# Mutational analysis of a minibinder against a RelE/StbE family toxin

The target is an addiction module toxin of the RelE/StbE family, from Enterobacterales.

Target sequence: MRIEWSREAQEELWSIIDYIDERNPQAARRLHREIEAVVLSLPLNPLMHRLGRVDNTREIVVHPNYLIVYRIIGHIEVLSVIHAKREYP

Starting binder sequence: SKEKIIKKFEELAKKSGGKDIESAAVYEEDGKITIFFLRGKKLREFHSPRFFIAFANEEFLKALAEALKEKDSPKAKEVLKEAEERIKEIERSR

Structure prediction before any mutation:
Amino acid sequence: MRIEWSREAQEELWSIIDYIDERNPQAARRLHREIEAVVLSLPLNPLMHRLGRVDNTREIVVHPNYLIVYRIIGHIEVLSVIHAKREYP
Amino acid sequence: SKEKIIKKFEELAKKSGGKDIESAAVYEEDGKITIFFLRGKKLREFHSPRFFIAFANEEFLKALAEALKEKDSPKAKEVLKEAEERIKEIERSR
């Protein structure tokens, strides 16, 4: 099962990692590696994760407090990378 | 070495004045490829080619493909083939 990234999700990843890198480069590298691992794991069990707030979406938490929002449309599409407290209830 | 790649990209960013530069380099150690990608003044390190290929737009993939052509290793050739296939998929979907 293939993974694609929306343009919005691409820019959100760049922005989040850039923001953290300015303050704590080590934490930025750790988060980036965690996001890589989590996203690459999605094809193994794509339906295992929590349903998202938006119809036909699912979400997975990435430590410390980020969400990857994705959908399944014949393949996996990553829709958003967001901070859990700011962007979700 | 990673340090040489990082310094080279930092100098490239300085010379350009931070214009919209997209450039890639690859580092291989123990059969693993790390991708360094410079976008503007920001350098990012990707630890999985599969992640980068899924993540990247066509322009990013072309920059990666150029960097991989400089390598003469079985792993680099494998990743290059994957990147080129992804580029073709994007072009077909338009």
């Amino acid at each position: 099962m293939r993974i694609e990234w929306s343009r919005e999700a691409q820019e959100e990843l760049w922005s989040i990692i850039d923001y953290i890198d300015e303050r704590n480069p080590q934490a930025a590298r750790r988060l980036h590696r965690e996001i890589e691992a989590v996203v690459l794991s999605l094809p193994l069990n794509p339906l295992m994760h929590r349903l998202g707030r938006v119809d036909n979406t699912r979400e997975i938490v990435v430590h410390p407090n980020y969400l990857i929002v994705y959908r399944i449309i014949g393949h996996i599409e990553v829709l958003s990378v967001i901070h859990a407290k700011r962007e979700y209830p | 070495s990673k340090e040489k790649i990082i310094k080279k990209f930092e100098e490239l960013a300085k010379k350009s004045g931070g214009k919209d530069i997209e450039s890639a380099a690859v580092y291989e150690e123990d059969g693993k490829i790390t991708i360094f990608f410079l976008r503007g003044k920001k350098l990012r390190e990707f630890h999985s080619p599969r992640f980068f290929i899924a993540f990247a737009n066509e322009e990013f993939l072309k920059a990666l493909a150029e960097a991989l052509k400089e390598k003469d290793s079985p792993k680099a050739k494998e990743v290059l083939k994957e990147a080129e296939e992804r580029i073709k998929e994007i072009e077909r979907s338009r």

All structures and effects described here are computed predictions, unverified by experiment.

## 1. Positions 10 and 60

The first mutant changes binder glutamate 10 to lysine and phenylalanine 60 to glutamate. Glu10 has no steady target contact, whereas Phe60 rests against target Trp14. With these mutations, the binder is predicted to bind far less tightly. No reliable pose emerges, plausibly because a carboxylate is a poor partner for the indole ring.

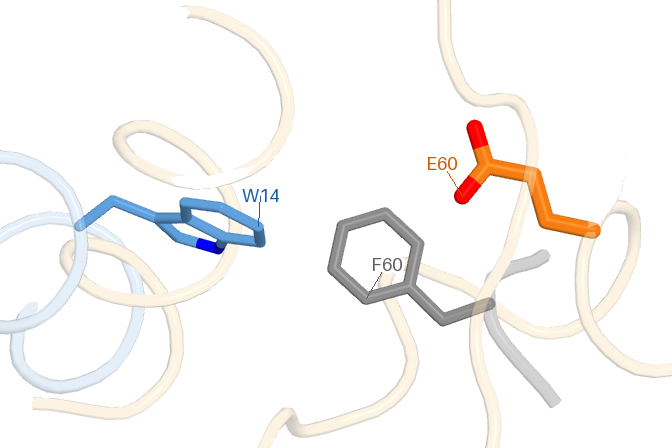
Phenylalanine 60 to glutamate, overlaid on the parent pose near Trp14, with the old side chain gray, the new one orange and target residues blue. Throughout, dashed lines are the polar contacts of just the one model drawn; the discussion ignores those that don't recur across predictions.

## 2. Positions 46 and 60

Binder phenylalanine 46, which lies against target His32, becomes histidine, and phenylalanine 60, beside target Trp14, becomes valine. The computed effect is a large reduction in affinity. The model cannot place this mutant with confidence; either mutation could remove needed hydrophobic surface.

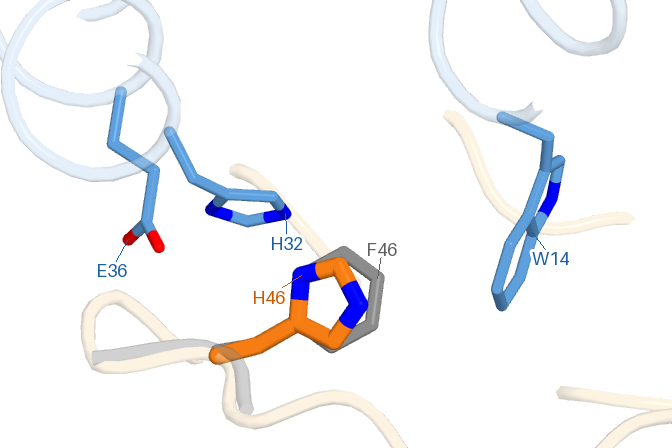
Phenylalanine 46 to histidine, overlaid on the parent pose near target Trp14, His32 and Glu36.

## 3. Positions 44 and 54

Binder arginine 44 becomes tyrosine and alanine 54 becomes serine. Arg44 extends from the third strand over target Trp14, Ile17 and Asp18, forming a salt bridge with the last; Ala54 touches target Ile3. Carrying both, the binder is predicted to be about as strong as the parent sequence, which is retained.

Tyr44 covers the same residues and hydrogen-bonds to Asp18, while Ser54 still meets Ile3. Binder Lys42 gains a salt bridge to Asp18, perhaps compensating, although binder Phe37 loses Trp14.

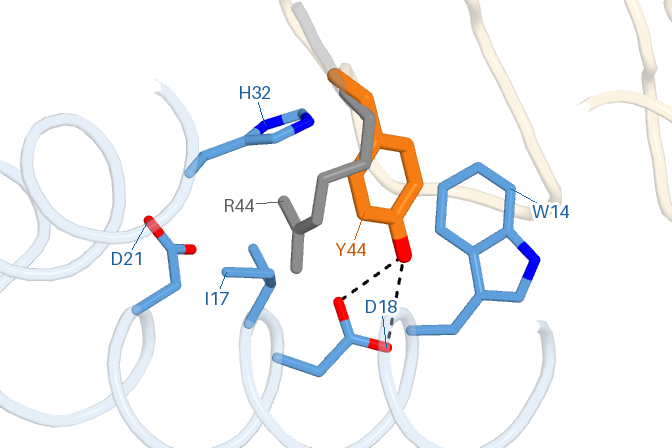
Arginine 44 to tyrosine, with target Trp14, Ile17 and Asp18.

## 4. Positions 44 and 60

Binder arginine 44 changes to serine and phenylalanine 60 to lysine; both original residues contact target Trp14. The mutant is expected to associate much less readily than the parent sequence. Its pose is uncertain, but serine presumably lacks the reach of arginine, and lysine offers no aromatic face.

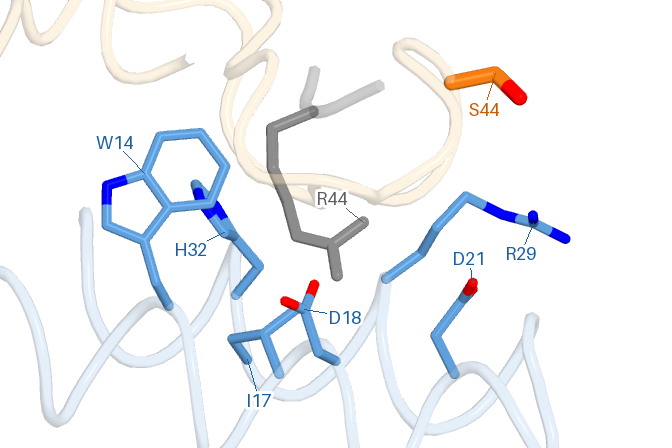
Arginine 44 to serine, overlaid on the parent pose near target Trp14, Ile17 and Asp18.

## 5. Positions 55 and 89

Binder phenylalanine 55 becomes serine and glutamate 89 becomes tyrosine. Phe55, in the second helix, nestles among target Trp5, Gln10, Leu13 and Trp14, while Glu89 has no persistent partner. In the model, binding appears far weaker. No dependable complex results, probably because serine leaves this largely hydrophobic site unfilled.

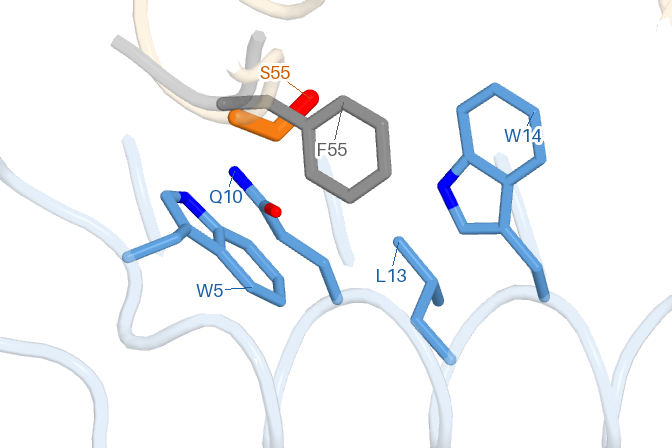
Phenylalanine 55 to serine, with target Trp5, Gln10, Leu13 and Trp14.

## 6. Positions 42 and 47

Binder lysine 42 becomes arginine and histidine 47 becomes tyrosine. Lys42 touches target Asp18 and pairs with Glu22; His47, in a loop, lies against target Arg33 and makes a backbone hydrogen bond to Glu36. The change is predicted to enhance affinity, and this mutant becomes the parent sequence.

Arg42 forms salt bridges with both Asp18 and Glu22, as its broad guanidinium group allows. Tyr47 keeps the earlier contacts and also packs against target His32 and Glu36. Either mutation could account for the gain.

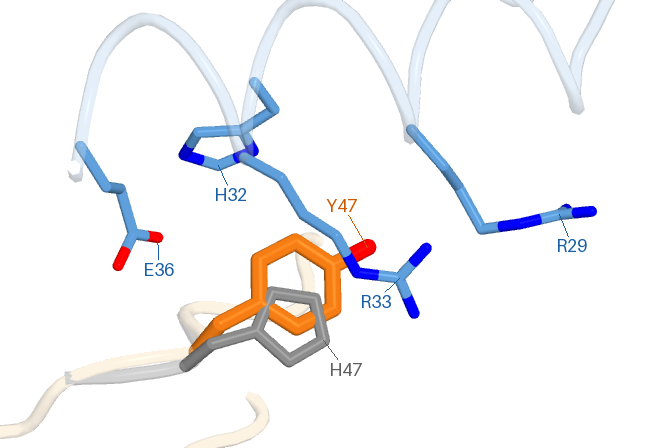
Histidine 47 to tyrosine, with target His32, Arg33 and Glu36.

## 7. Positions 51 and 89

Binder phenylalanine 51 becomes methionine and glutamate 89 becomes leucine. Phe51 occupies a pocket of target Trp5, Leu13, Ile35, Glu36, Val39 and Leu40, and in the current parent Glu89 pairs with target Arg2. This mutant is likely to be a weaker binder, by prediction.

Met51 misses Leu13 and Ile35, suggesting that it fills the pocket incompletely. The Arg2 salt bridge also disappears, and binder Phe60 leaves Trp14.

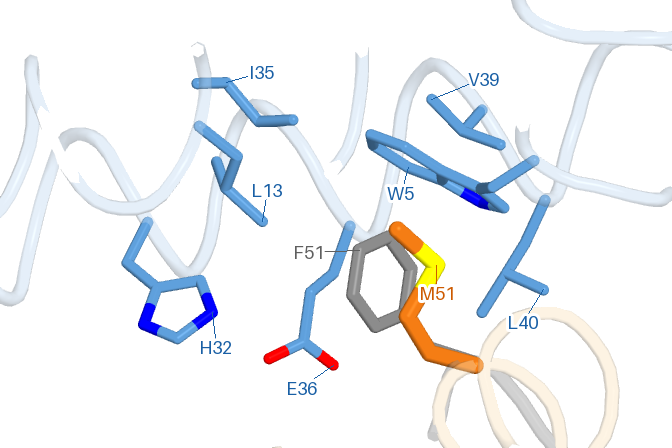
Phenylalanine 51 to methionine, with target Trp5, Leu13, Ile35, Val39 and Leu40.

## 8. Positions 37 and 89

Binder phenylalanine 37, on the second strand against target Trp14, becomes leucine, and glutamate 89, paired with target Arg2, becomes asparagine. The mutant is expected to associate about as readily as the parent sequence and is not adopted.

Leu37 still touches Trp14, while Asn89 has no stable contact. The Arg2 salt bridge thus seems dispensable, which points to position 51 as the cause of the previous loss.

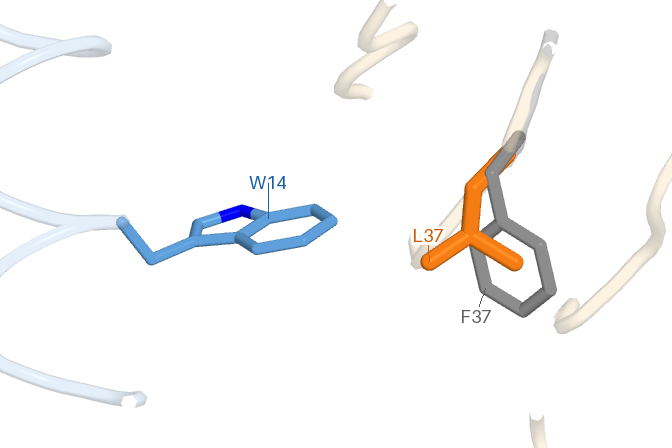
Phenylalanine 37 to leucine, with target Trp14.

## 9. Positions 44 and 51

Binder arginine 44 changes to asparagine and phenylalanine 51 to leucine. Arg44 now spans target Trp14, Ile17 and His32 and pairs with Asp18; Phe51 fills its pocket. With these mutations, the modelled binder binds far less tightly. No convincing pose is found, and both replacements may simply be too short.

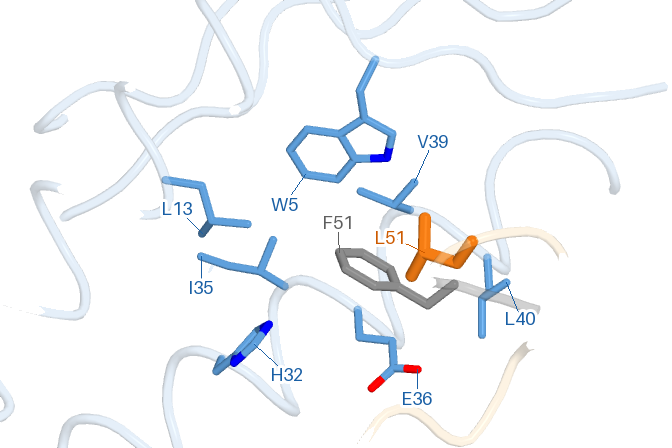
Phenylalanine 51 to leucine, with target Trp5, Leu13, Ile35, Val39 and Leu40.

## 10. Positions 54 and 86

Binder alanine 54, against target Ile3, becomes tryptophan, and arginine 86 becomes asparagine. Arg86, in the fourth helix, pairs with target Glu4 but lies near the like charge of Arg2. Together the mutations are predicted to reduce affinity.

Trp54 additionally reaches target Arg2, Leu40 and Pro43, whereas Asn86 loses contact. The added packing may not repay the lost salt bridge, or the bulky ring may itself fit poorly.

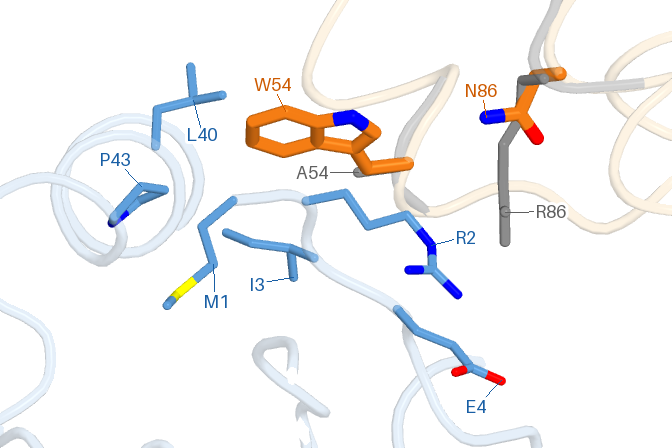
Alanine 54 to tryptophan and arginine 86 to asparagine, with target Arg2, Ile3, Glu4, Leu40 and Pro43.

## 11. Positions 51 and 55

Binder phenylalanine 51 becomes leucine and phenylalanine 55 becomes tyrosine. Both original rings contact target Trp5 and Leu13. Carrying these mutations, the binder is predicted to be much weaker than the parent sequence. Its placement is unresolved; leucine may underfill one site, or the hydroxyl may be unwelcome in the other.

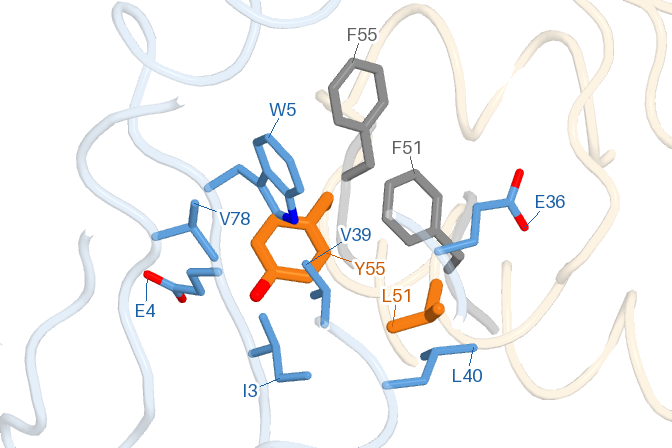
Phenylalanine 55 to tyrosine and phenylalanine 51 to leucine, overlaid on the parent pose near target Trp5, Val39 and Leu40.

## 12. Positions 45 and 46

Binder glutamate 45, which grazes target His32 and Glu36, becomes valine, and phenylalanine 46, against His32, becomes tyrosine. Modelled association is far less favorable.

Val45 still brushes His32 and Tyr46 still packs there. However, binder Tyr47 loses its packing on His32 and Glu36, and binder Phe51 loses target Leu13, hinting that the neighboring segment shifts.

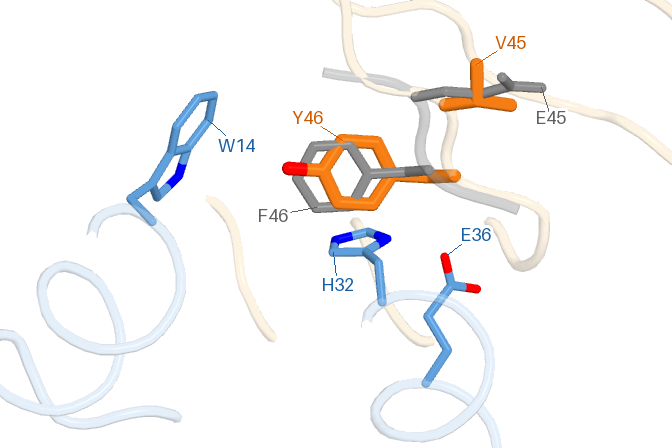
Phenylalanine 46 to tyrosine and glutamate 45 to valine, with target Trp14, His32 and Glu36.

## 13. Positions 42 and 45

Binder arginine 42, paired with target Asp18 and Glu22, becomes methionine, and the lightly engaged glutamate 45 becomes tryptophan. Predicted binding is far less tight, with no trustworthy pose. Methionine cannot form salt bridges, although the large tryptophan may also interfere.

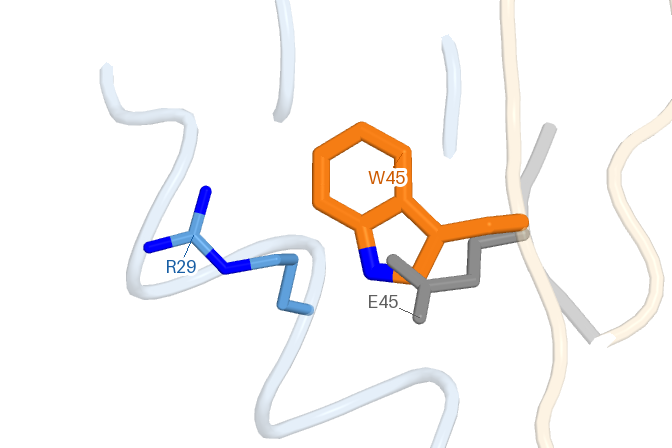
Glutamate 45 to tryptophan, overlaid on the parent pose near target Arg29.

## 14. Positions 55 and 86

Binder phenylalanine 55, among target Trp5, Gln10, Leu13 and Trp14, becomes valine, and arginine 86, paired with target Glu4, becomes lysine. The computed reduction in affinity is large.

Val55 retains only Trp5 and Leu13, and Lys86 fails to hold Glu4 despite its charge. Other contacts rearrange, with binder Arg44 leaving Trp14. Both sites may depend on side-chain shape as well as general chemistry.

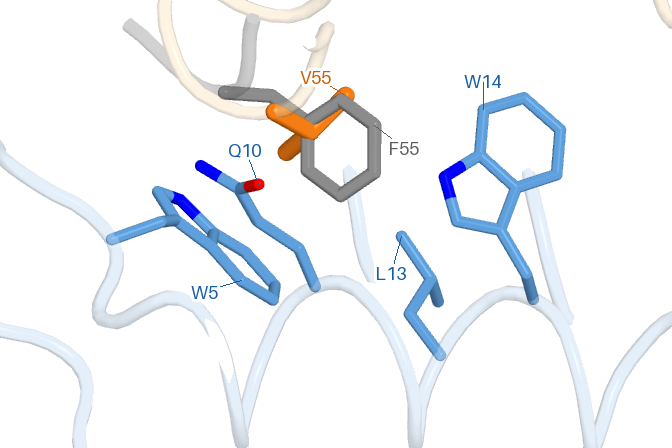
Phenylalanine 55 to valine, with target Trp5, Gln10, Leu13 and Trp14.

## 15. Positions 45 and 51

Binder glutamate 45, barely in contact with the target, becomes tyrosine, and the pocket-filling phenylalanine 51 becomes valine. The model makes this a much weaker binder than the parent sequence.

Tyr45 only skims target Arg29, His32 and Glu36. Val51 keeps Glu36 and Leu40 but loses Trp5, Leu13, Ile35 and Val39, again suggesting an underfilled pocket.

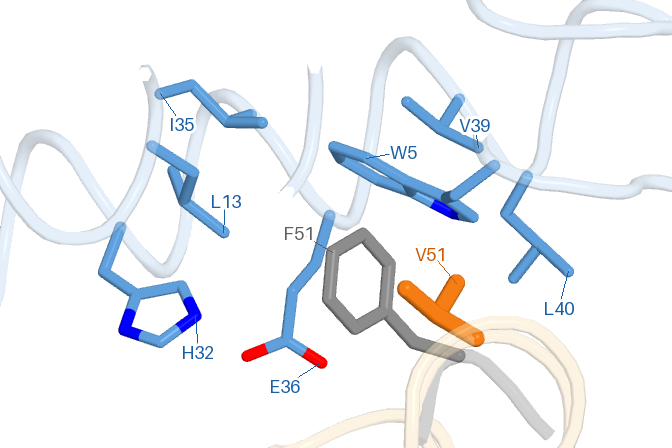
Phenylalanine 51 to valine, with target Trp5, Leu13, Ile35, Glu36, Val39 and Leu40.

## 16. Positions 39 and 60

Binder arginine 39 becomes lysine and phenylalanine 60 becomes tyrosine. Both original residues touch target Trp14, and Arg39 also pairs with target Glu11 while lying near the positive Arg7. The mutant is expected to associate more readily and becomes the parent sequence.

Lys39 keeps Trp14 but gives up both the salt bridge and the repulsion. Tyr60 preserves the aromatic packing and adds a hydrogen bond to Trp14. Binder Arg42 also reaches Trp14, and Arg44 gains a salt bridge to target Asp21. Relieved repulsion and a better-enclosed tryptophan may both contribute.

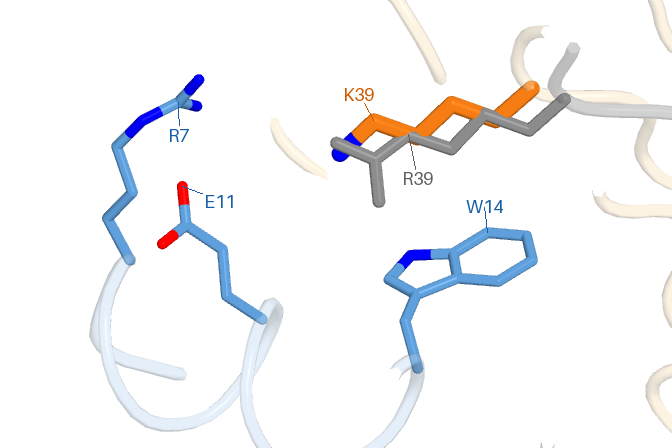
Arginine 39 to lysine, with target Arg7, Glu11 and Trp14.

## 17. Positions 44 and 45

Binder arginine 44 becomes leucine and glutamate 45 becomes serine. Arg44 covers target Trp14, Ile17 and His32 and pairs with Asp18 and Asp21; Glu45 now makes a backbone hydrogen bond to His32. With these mutations, predicted binding is far less tight. The pose is indeterminate, but leucine can offer the aspartates neither charge nor a hydrogen bond.

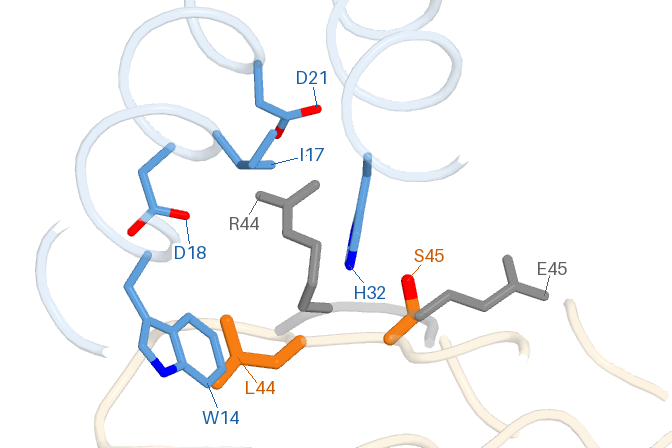
Arginine 44 to leucine and glutamate 45 to serine, overlaid on the parent pose near target Trp14, Ile17, Asp18, Asp21 and His32.

## Requirements of the target

The best design is mutant 16, which carries lysine 42 to arginine, histidine 47 to tyrosine, arginine 39 to lysine and phenylalanine 60 to tyrosine. Its interface is confidently modelled, and it is predicted to bind far better than the starting design.

Final binder sequence: SKEKIIKKFEELAKKSGGKDIESAAVYEEDGKITIFFLKGKRLREFYSPRFFIAFANEEYLKALAEALKEKDSPKAKEVLKEAEERIKEIERSR

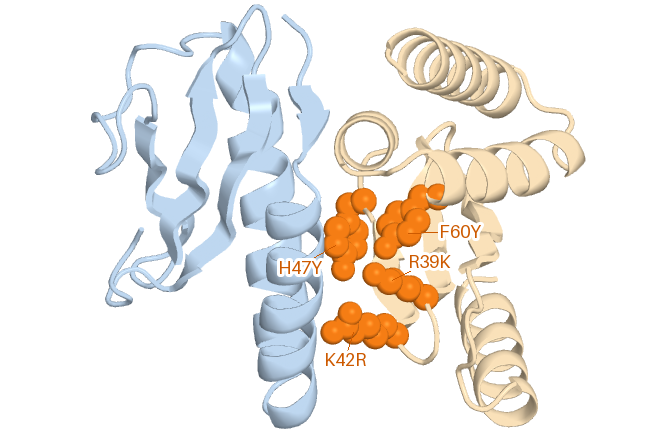
The final complex, with the target pale blue, the binder pale orange and the side chains that differ from the start as orange spheres.

Because mutations come in pairs, individual preferences remain inferences. The predictions favor phenylalanine at binder positions 51 and 55, filling the hydrophobic surface around target Trp5 and Leu13. Target Trp14 is best enclosed by an aromatic residue at 60, with tyrosine there accompanied by lysine at 39, and phenylalanine or leucine at 37. The acidic patch around target Asp18 favors arginine at 42 and a long hydrogen-bond donor, arginine or tyrosine, at 44. Binder Phe46 and Tyr47 cover target His32, and Arg86 pairs with target Glu4.

The predictions disfavor smaller side chains at 44, 51 and 55, and non-aromatic ones at 60. Position 54 is safest kept small, and Glu45 unchanged, since every mutant replacing it fares far worse, although its sparse contacts do not explain why.